# Nanobody against a Bacillus cereus group zinc ribbon protein: interface notes

## The target surface and the reference

The surface covered here is mostly loop. It joins the target's N-terminal stretch, a patch of tyrosines, and a polar turn that runs into a short greasy segment. The target is a zinc ribbon domain-containing protein from the Bacillus cereus group; the sequence may be one domain of it. Zinc ribbons are small folds typically held together by cysteines around a zinc ion.

Target sequence: MQEDISLRLSSCMKCGNDDFSDIATHCKKCGTYLYNPCADSDNLCHHVNPPDAYYCELCGSETFLLLESAEQAQMDPADFVAMQLSGV

Starting nanobody (VHH), the first reference: EVQLVESGGGLVQPGGSLRLSCAASGRFFRIQSMGWYRQAPGKGRELVAGIGVALGSTGYADSVKGRFTISRDNAKNTLYLQMNSLRPEDTAVYYCAFEDIYVEGGRHYAVIYWGQGTLVTVSS

Predicted starting complex, target first:
């Protein structure tokens, strides 16, 4: 069964590059993976989540998108999410 | 027509060992992860061990850490679960799963392929 949505990020989560071939899996500028896997601390869940998910839809752990975004903003992940929701 | 076929299950005494295999056939686009799940009678399916391609790392449920080892061969078409020091609570049907990411019409999709399962019974 297919997921109905595109799972690849539209831009690199680390450097912002958005120039990708159809088959790209890694950013050609910085090597960062272009998908959003679960960042489960036990490395048990490796599910690839939708490109806008901050929390894994299978286990509830943080995603790499959340961790990278929060790190770049110099915030704890929970504070980053709270900021995003308030800025709607 | 991807098929995953588990083997290696059976009846074993507590403290024994089994090695499960998952043979994959058909065409994958880009495998992103592989894992072993189990389902005991009357319970939900639970993730037991996982291996991620992008991170190159493995992980285990707390209940099996130190006893089970997930691995794959260099051809990446066979996934293994070495189960040591087996306990009655490990009794379950074990399933392998591969998550593949493919491109269609400029979009990226995930498909999770499941095996049919192999029964492991741990009983004296």
């Amino acid at each position: 069964m297919q997921e109905d949505i595109s799972l690849r990020l539209s831009s690199c989560m680390k450097c912002g590059n958005d120039d990708f071939s159809d088959i790209a899996t890694h950013c050609k500028k910085c090597g960062t993976y272009l998908y959003n896997p679960c960042a489960d601390s036990d490395n048990l869940c490796h599910h690839v989540n939708p490109p806008d998910a901050y929390y894994c839809e299978l286990c509830g752990s943080e995603t790499f998108l959340l961790l990278e975004s929060a790190e770049q903003a110099q915030m704890d992940p929970a504070d980053f999410v709270a900021m995003q929701l308030s800025g709607v | 027509e991807v098929q995953l076929v588990e083997s290696g299950g059976g009846l074993v005494q507590p403290g024994g060992s089994l090695r499960l295999s998952c043979a994959a056939s058909g065409r994958f686009f880009r495998i992103q992860s592989m894992g072993w799940y189990r389902q005991a009678p009357g319970k939900g399916r639970e993730l037991v061990a996982g291996i991620g391609v992008a991170l190159g790392s493995t992980g285990y449920a707390d209940s099996v850490k130190g006893r089970f080892t997930i691995s794959r061969d260099n051809a990446k078409n066979t996934l293994y679960l070495q189960m040591n020091s087996l306990r009655p609570e490990d009794t379950a049907v074990y399933y392998c799963a591969f998550e593949d990411i493919y491109v269609e019409g400029g979009r990226h999709y995930a498909v999770i392929y499941w095996g049919q399962g192999t029964l492991v019974t741990v009983s004296s």

Numbering is sequential along each chain, not an antibody scheme. Structures and outcomes alike are computed: each effect is a structure prediction model's judgement of the interface, and no experiment has confirmed any of them.

In the starting model, CDR3 of the binder lies along target residues Met1 to Arg8 and reaches Tyr35 and Val48. CDR1 and CDR2 face target Thr25, Tyr33, Asn43 and Phe64. Each variant below is compared with the reference, the best design so far.

## CDR3 along the target's N-terminal stretch

The first variant combines glutamine 32 to leucine (CDR1), serine 57 to threonine (CDR2), and histidine 108 to tryptophan and valine 111 to serine (both CDR3). It comes out behind in the prediction, and the reference stays. Its placement is too uncertain to read new contacts. In the reference, His108 hydrogen-bonds to target Arg8, Tyr35 and the backbone of Asp22, while its own backbone bonds to Ser6 and Leu7. Gln32 hydrogen-bonds to Tyr33, Val111 lies against Met1, and Ser57 makes only light contact. Tryptophan is larger and less polar than histidine, so it probably cannot replace that network, though four replacements share the result.

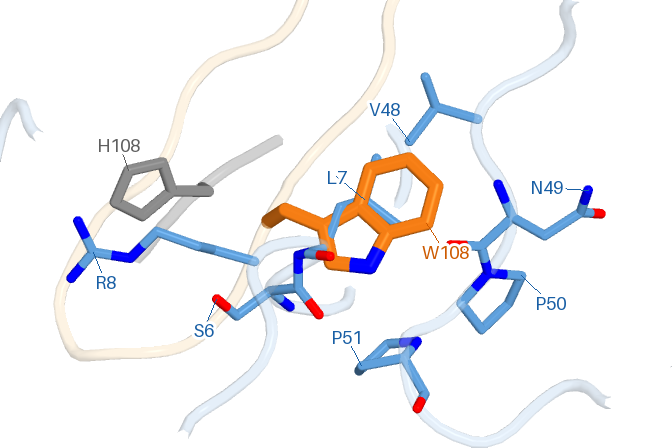
Histidine 108 to tryptophan, old side chain gray and new one orange, laid onto the reference's pose near target Ser6, Leu7, Arg8 and Val48 in blue. Only one of the repeated predictions is pictured each time, with dashes for its possible hydrogen bonds; the description keeps to bonds found in a majority of the models.

Three CDR3 positions change next: valine 103 to isoleucine, alanine 110 to leucine, and isoleucine 112 to threonine. This variant also comes out behind, and the reference stays. All three original residues touch the target only lightly, Val103 at Asp22, Ala110 at Met1, Gln2 and Leu7, and Ile112 at Met1. With no reliable pose for the variant, the contacts do not explain the loss.

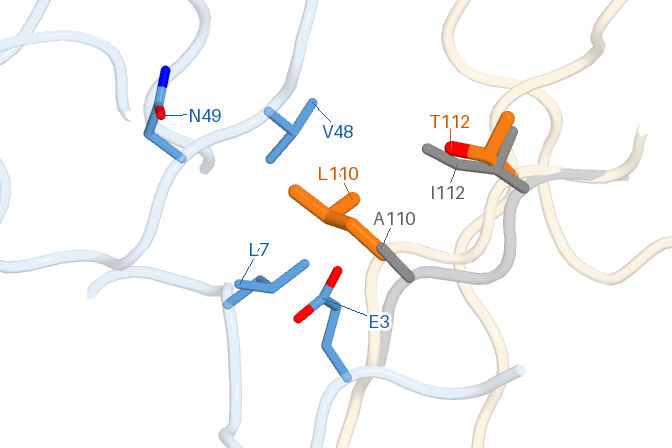
Alanine 110 to leucine and isoleucine 112 to threonine, laid onto the reference's pose near target Glu3, Leu7, Val48 and Asn49.

Alanine 54 to proline and serine 57 to asparagine, both in CDR2, join alanine 110 to leucine in CDR3. The variant comes out ahead in the prediction and becomes the reference. Pro54 still rests on target Tyr33. Asn57 turns a light touch into a side-chain hydrogen bond to Asn43 and a backbone one to His46, and Leu110 now packs against Leu7. The whole pose shifts, bringing Ser33 onto His46 and Glu99 into a hydrogen bond with His47. A plausible reason is better matching of polar with polar and greasy with greasy, but the three replacements are not separated.

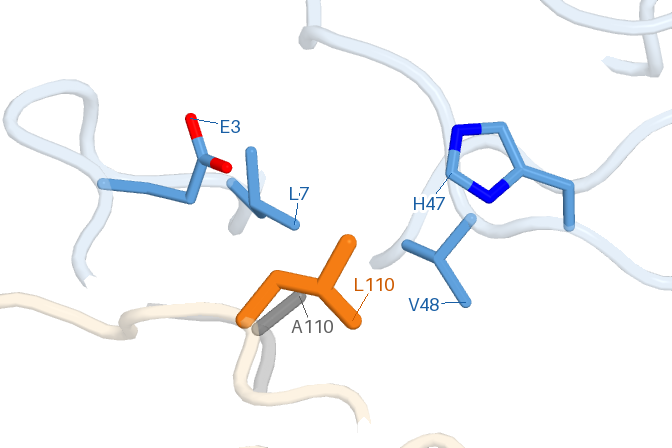
Alanine 110 to leucine near target Glu3, Leu7, His47 and Val48.

## CDR2 against the Asn43–His46 turn

Four CDR2 replacements come together: isoleucine 51 to valine, glycine 52 to tyrosine, threonine 58 to serine, and glycine 59 to proline. The variant falls far behind in the prediction, so the reference stands. Gly52 gives a backbone hydrogen bond to target His46, and Gly59 pairs backbone to backbone with Asn43; Ile51 and Thr58 only graze this turn. No trustworthy pose shows what survives. Bulk in place of glycine probably crowds the close approach.

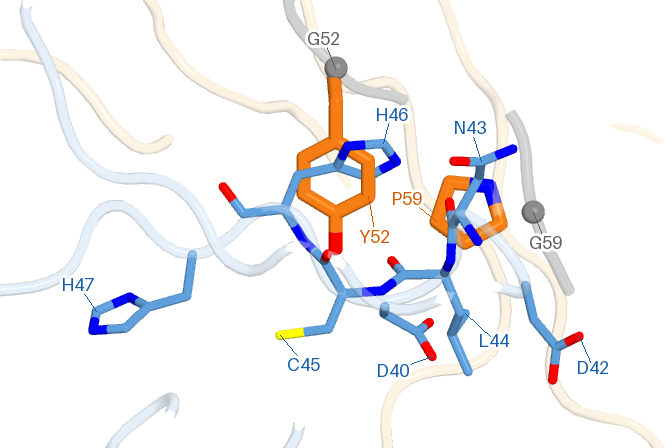
Glycine 52 to tyrosine and glycine 59 to proline, laid onto the reference's pose near target Asp42, Asn43, His46 and His47.

The next variant takes glutamine 32 to methionine and serine 33 to leucine in CDR1, glycine 52 to leucine in CDR2, and arginine 107 to glutamine in CDR3. It too comes out far behind, leaving the reference unchanged. Before the change, Gln32 hydrogen-bonds to target Tyr33 and packs on Val48, Ser33 lies on His46, and Arg107 bonds to the backbone of Asp4 while resting on Ser6. The new contacts cannot be read. Leucine's bulk at position 52 is one likely problem, but the result belongs to the group.

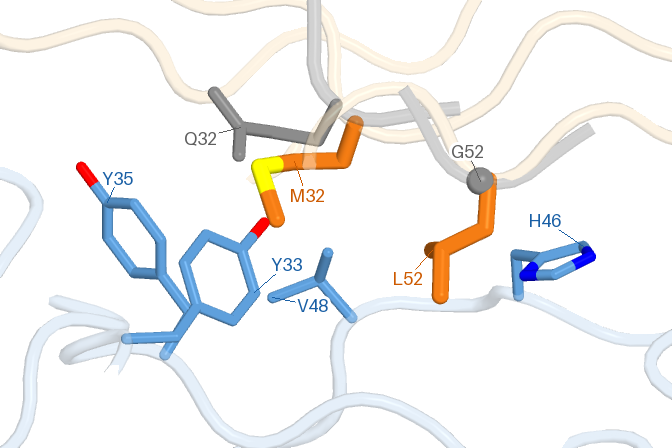
Glutamine 32 to methionine and glycine 52 to leucine, laid onto the reference's pose near target Tyr33, Tyr35, His46 and Val48.

Serine 33 to asparagine, glycine 52 to threonine, asparagine 57 to leucine and glycine 59 to leucine all alter the side facing the turn. Together they put the variant far behind, and the reference holds. They replace Ser33 on His46, both glycine backbone contacts, and Asn57, whose side chain bonds to Asn43. Leucine cannot form that side-chain hydrogen bond, which may contribute; the variant's own pose is unresolved.

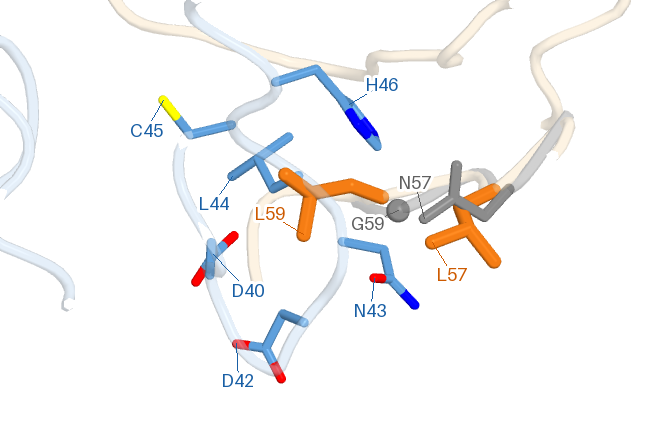
Asparagine 57 to leucine and glycine 59 to leucine, laid onto the reference's pose near target Asp42, Asn43, Leu44 and His46.

## CDR1 and CDR2 around Tyr33

One variant carries phenylalanine 28 to leucine and glutamine 32 to proline in CDR1, with proline 54 to alanine and asparagine 57 to serine in CDR2. It comes out far behind, and the reference is kept. Phe28 has no steady contact to lose. Gln32 bonds to target Tyr33, Pro54 packs on the same tyrosine, and Asn57 holds Asn43 and His46. Proline at 32 may stiffen the CDR1 backbone unhelpfully, but without a dependable pose this remains a guess.

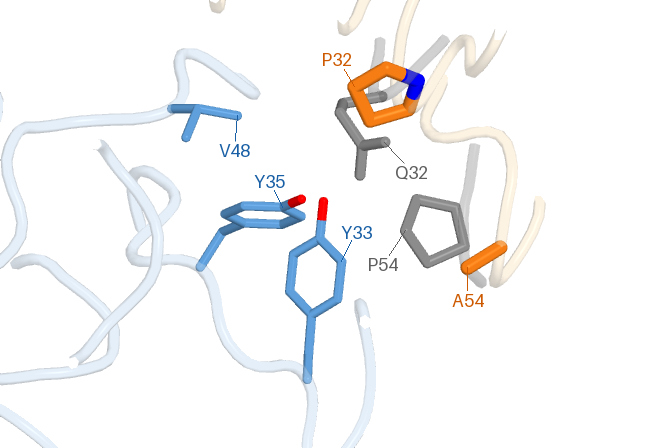
Glutamine 32 to proline and proline 54 to alanine, laid onto the reference's pose near target Tyr33, Tyr35 and Val48.

Here glycine 52 to leucine in CDR2 is paired with glycine 106 to threonine and isoleucine 112 to glycine in CDR3. The prediction places the variant far behind; nothing is carried forward. Gly106 lightly touches target Arg8 and Asp22, and Ile112 grazes His47, so the firmest contact at stake is Gly52's backbone bond to His46. Crowding by leucine there is a reasonable inference, though the modelled placement is unclear.

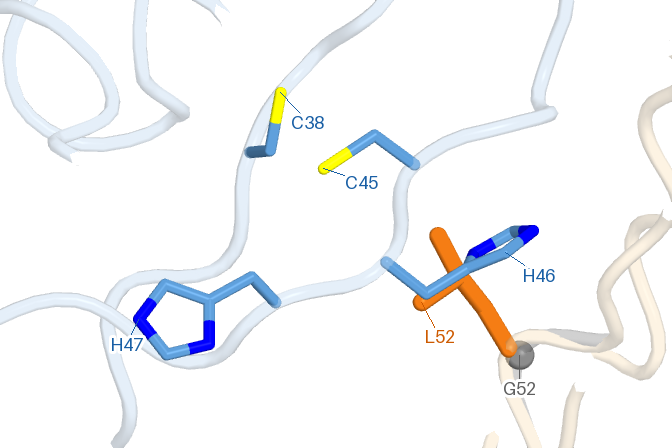
Glycine 52 to leucine, laid onto the reference's pose near target Cys38, Cys45, His46 and His47.

Serine 33 to proline, asparagine 57 to leucine, and glycine 59 to threonine make up the following variant. It lands far behind the reference, which remains in place. Again the changes sit where Ser33 meets His46 and where Asn57 and Gly59 engage Asn43. Losing asparagine's polar side chain probably hurts, but the pose is not clear enough to apportion the effect.

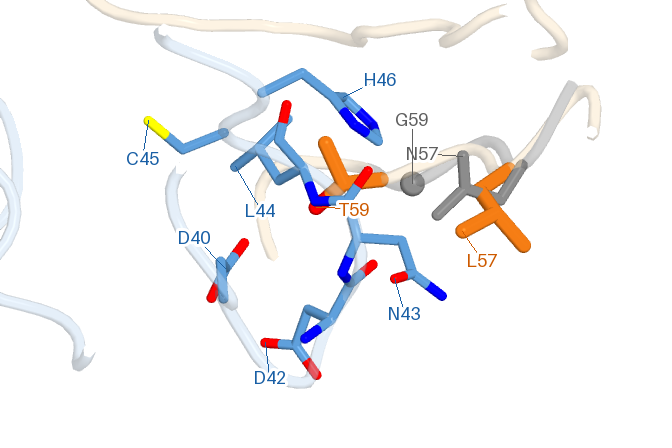
Asparagine 57 to leucine and glycine 59 to threonine, laid onto the reference's pose near target Asp42, Asn43, Leu44 and His46.

In CDR1, isoleucine 31 goes to valine and glutamine 32 to alanine; in CDR2, leucine 55 goes to phenylalanine. This variant comes out ahead and becomes the new reference. Residue 31 has no steady contact before or after. Ala32 gives up the hydrogen bond to target Tyr33 and only brushes Tyr33 and Val48. Phe55, by contrast, packs on Phe64, where Leu55 had no steady contact in the preceding reference. That aromatic pairing may outweigh the lost bond, although no variant tests it alone.

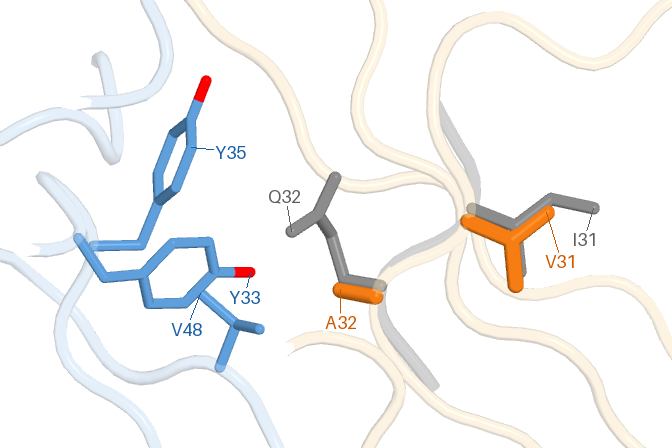
Glutamine 32 to alanine and isoleucine 31 to valine near target Tyr33, Tyr35 and Val48.

## The polar turn and its two flanks

Glycine 52 to proline and asparagine 57 to isoleucine in CDR2 are combined with glutamate 99 to proline in CDR3. The variant comes out far behind, and the reference stays. Glu99 hydrogen-bonds to target His47 and to the backbone of Val48; Gly52 and Asn57 hold the neighboring Asn43–His46 stretch. Neither proline nor isoleucine has a side chain able to hydrogen-bond, a likely weakness here, but no reliable pose is available.

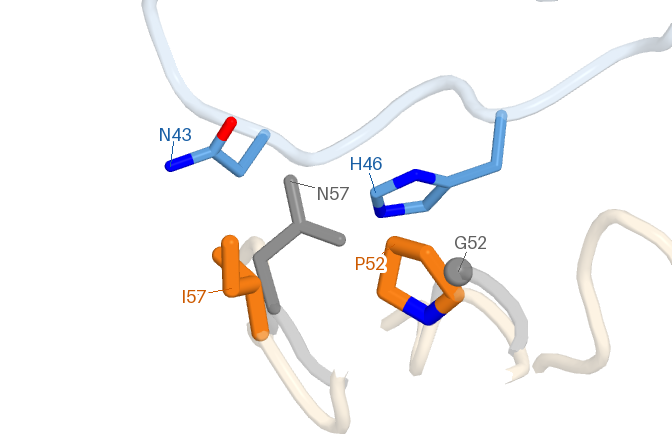
Asparagine 57 to isoleucine and glycine 52 to proline, laid onto the reference's pose near target Asn43 and His46.

Alanine 32 to tyrosine, asparagine 57 to serine, and tyrosine 109 to arginine span all three CDRs. Far behind is the predicted outcome, so the reference is unchanged. This pose can be read: Tyr32 gains packing on target Tyr33 and Val48, while Ser57 keeps packing on Asn43 but loses both hydrogen bonds. Arg109 only brushes the Glu3–Asp4 region, where Tyr109 had packed on Asp4, and Phe55 comes away from Phe64. Arginine's favorable charge does not rescue the group, and the contacts do not single out a cause.

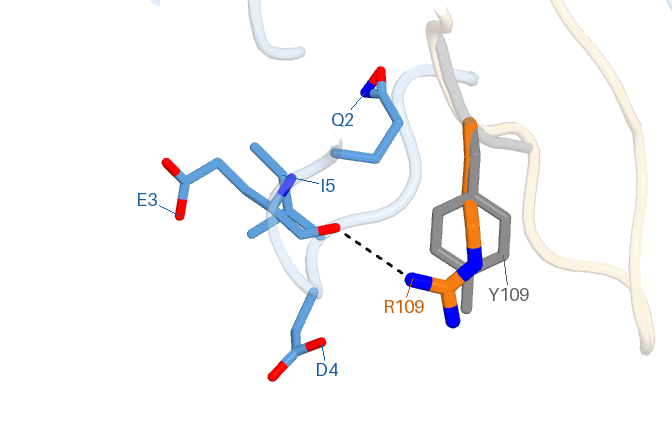
Tyrosine 109 to arginine near target Gln2, Glu3, Asp4 and Ile5.

Next come glycine 50 to lysine, isoleucine 51 to asparagine, glycine 52 to glutamine and proline 54 to asparagine, all in CDR2. The variant is far behind in the prediction and is set aside. Gly50 and Ile51 lightly touch the turn, Gly52 bonds to His46 through its backbone, and Pro54 packs on target Tyr33. Larger side chains at both glycines probably strain the fit, but the new arrangement is uncertain.

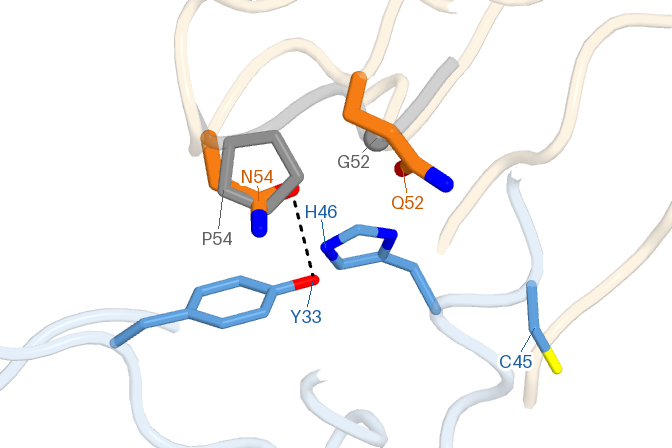
Proline 54 to asparagine and glycine 52 to glutamine near target Tyr33, Cys45 and His46.

Arginine 30 to isoleucine and alanine 32 to valine in CDR1 accompany proline 54 to alanine and asparagine 57 to serine in CDR2. This variant comes out level with the reference, which is therefore retained. Ile30 still packs on target Thr25, Ala54 still packs on Tyr33, and Val32 gains Val48. Ser57 loses Asn57's hydrogen bonds but stays on Asn43. Phe55 gains Tyr33 as Ile101 loses Val48. New greasy contact may offset the lost polar contact, so serine 57 and alanine 54 look tolerable in this setting.

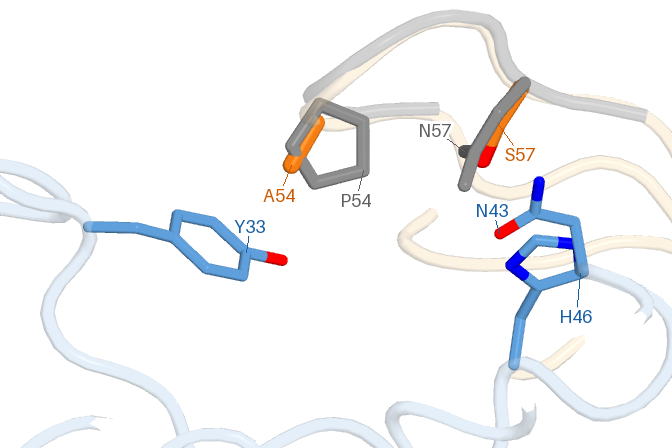
Asparagine 57 to serine and proline 54 to alanine near target Tyr33, Asn43 and His46.

## The Ile23–Thr25 edge and the Tyr33 patch

The variant here has phenylalanine 28 to leucine and arginine 30 to isoleucine in CDR1, glycine 56 to aspartate in CDR2, and valine 103 to isoleucine in CDR3. It comes out ahead and becomes the reference. Positions 28 and 56 have no steady contact either way, and Ile30 touches Thr25 more lightly than Arg30 did. Ile103, however, packs on target Ile23. Val53, itself unchanged, now packs on Tyr33 and Pro37 and adds a backbone hydrogen bond to His46, while Ile101 loses Val48. Added greasy contact is a plausible reason, shared among four replacements.

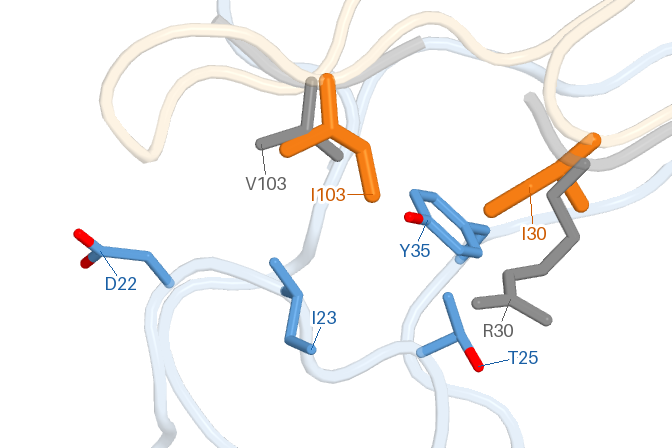
Valine 103 to isoleucine and arginine 30 to isoleucine near target Asp22, Ile23, Thr25 and Tyr35.

Alanine 32 to valine, glycine 52 to tryptophan, proline 54 to serine and glycine 106 to tyrosine form another mixed variant. It comes out far behind, and the reference stays. Pro54 now packs on target Tyr33, Pro37 and Phe64, a greasy pocket that polar serine probably fills less well. Gly52 keeps its backbone bond to His46, and Gly106 only grazes Arg8 and Asp22. The variant's pose is too doubtful to show which change matters most.

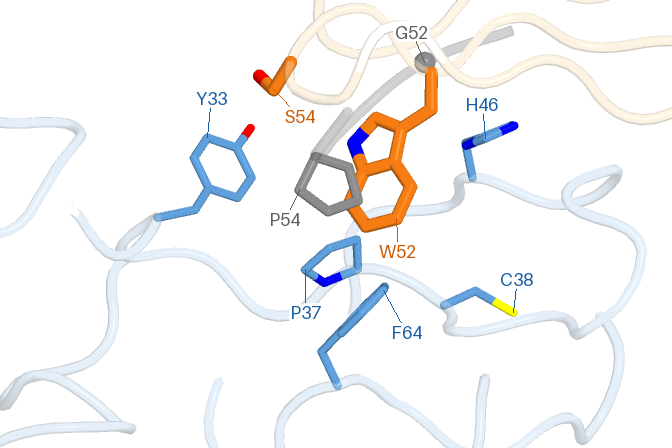
Proline 54 to serine and glycine 52 to tryptophan, laid onto the reference's pose near target Tyr33, Pro37, His46 and Phe64.

Isoleucine 51 to methionine and threonine 58 to lysine in CDR2 join isoleucine 101 to phenylalanine and glycine 106 to serine in CDR3. The variant comes out behind, by less than many others, and the reference remains. Phe101 extends packing from target Tyr35 to Leu7 and Val48, and Ser106 gains a backbone hydrogen bond to Arg8. Met51 and Lys58 still touch only lightly, so lysine's charge finds no firm partner in nearby Asp42. Meanwhile Val53 loses Tyr33, Pro37 and His46, which may cancel the gains.

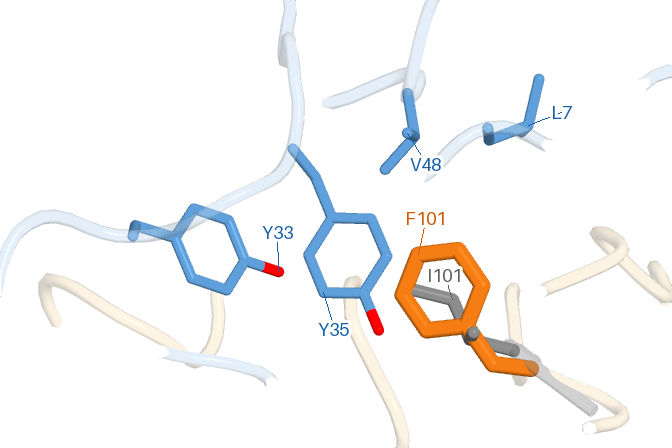
Isoleucine 101 to phenylalanine near target Leu7, Tyr33, Tyr35 and Val48.

Glycine 50 to tyrosine, isoleucine 51 to phenylalanine and glycine 59 to glutamate enlarge three CDR2 positions at once. The outcome is far behind, with the reference kept. Gly50 and Ile51 sit lightly against the target's turn, and Gly59 pairs with the backbone of Asn43. Added bulk probably pushes the loop away, though no settled pose confirms it.

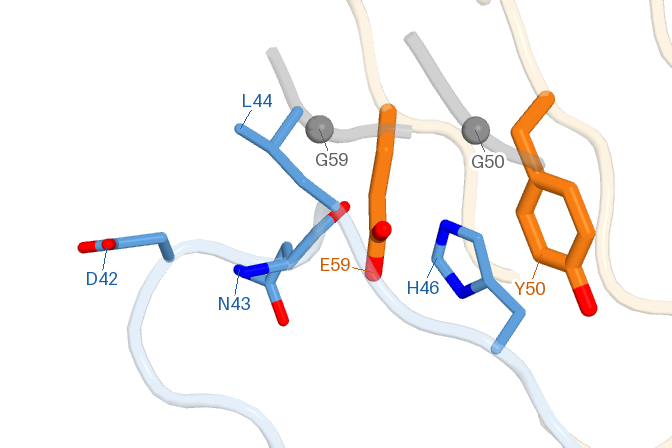
Glycine 59 to glutamate and glycine 50 to tyrosine near target Asp42, Asn43, Leu44 and His46.

Finally, glycine 50 to isoleucine and proline 54 to arginine in CDR2 meet isoleucine 101 to valine in CDR3. The variant comes out far behind, and the reference is not replaced. Pro54 covers target Tyr33, Pro37 and Phe64, while Ile101 packs on Tyr35. A long, charged arginine is a poor chemical match for that greasy patch, a likely but unisolated reason, since the new pose is unclear.

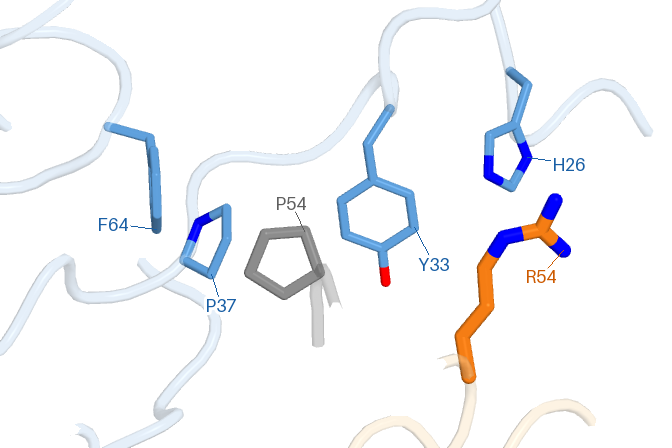
Proline 54 to arginine, laid onto the reference's pose near target His26, Tyr33, Pro37 and Phe64.

## The overall best interface

The overall best is the variant with leucine 28, isoleucine 30, aspartate 56 and isoleucine 103, built on the two earlier advances. It comes out far ahead of the starting design in the prediction.

Final design: EVQLVESGGGLVQPGGSLRLSCAASGRLFIVASMGWYRQAPGKGRELVAGIGVPFDNTGYADSVKGRFTISRDNAKNTLYLQMNSLRPEDTAVYYCAFEDIYIEGGRHYLVIYWGQGTLVTVSS

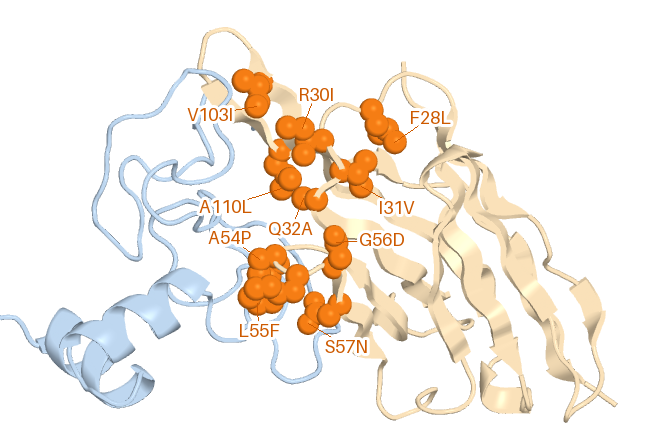
The whole final complex, target pale blue and binder pale orange, with side chains that differ from the start as orange spheres.

## What this target wants from a binder

The predictions favor a compact CDR2 against the target's Asn43–His46 turn. Glycine at 52 and 59 is the safest choice: every replacement tried there belongs to a variant that falls far behind, though always in company. Glycine 50 shows the same pattern in fewer trials. Asparagine suits position 57 because it can hydrogen-bond to Asn43. Serine is tolerated in one combination, while variants with leucine or isoleucine there all fall far behind.

Around Tyr33, Pro37 and Phe64, greasy side chains fit best: valine 53, proline 54 and phenylalanine 55. Alanine at 54 can be acceptable, but the variants carrying asparagine, serine or arginine there do poorly. At position 32, small alanine serves well despite losing a hydrogen bond.

In CDR3, the model favors keeping histidine 108 for its polar network and glutamate 99 for His47 and Val48, though each is tested only once, within a group. Leucine 110 against Leu7 and isoleucine 103 against Ile23 add greasy contact, yet both also appear in an early variant that comes out behind, so their value may depend on the surrounding pose. Arginine 107 is modelled in a salt bridge with Asp4. One blemish remains: binder Asp62 lies near target Asp42, placing like charges together. No variant tests a change there.

The main things to avoid are bulk at the close-packed glycines, charge against the Tyr33–Phe64 patch, and greasy replacements for asparagine 57.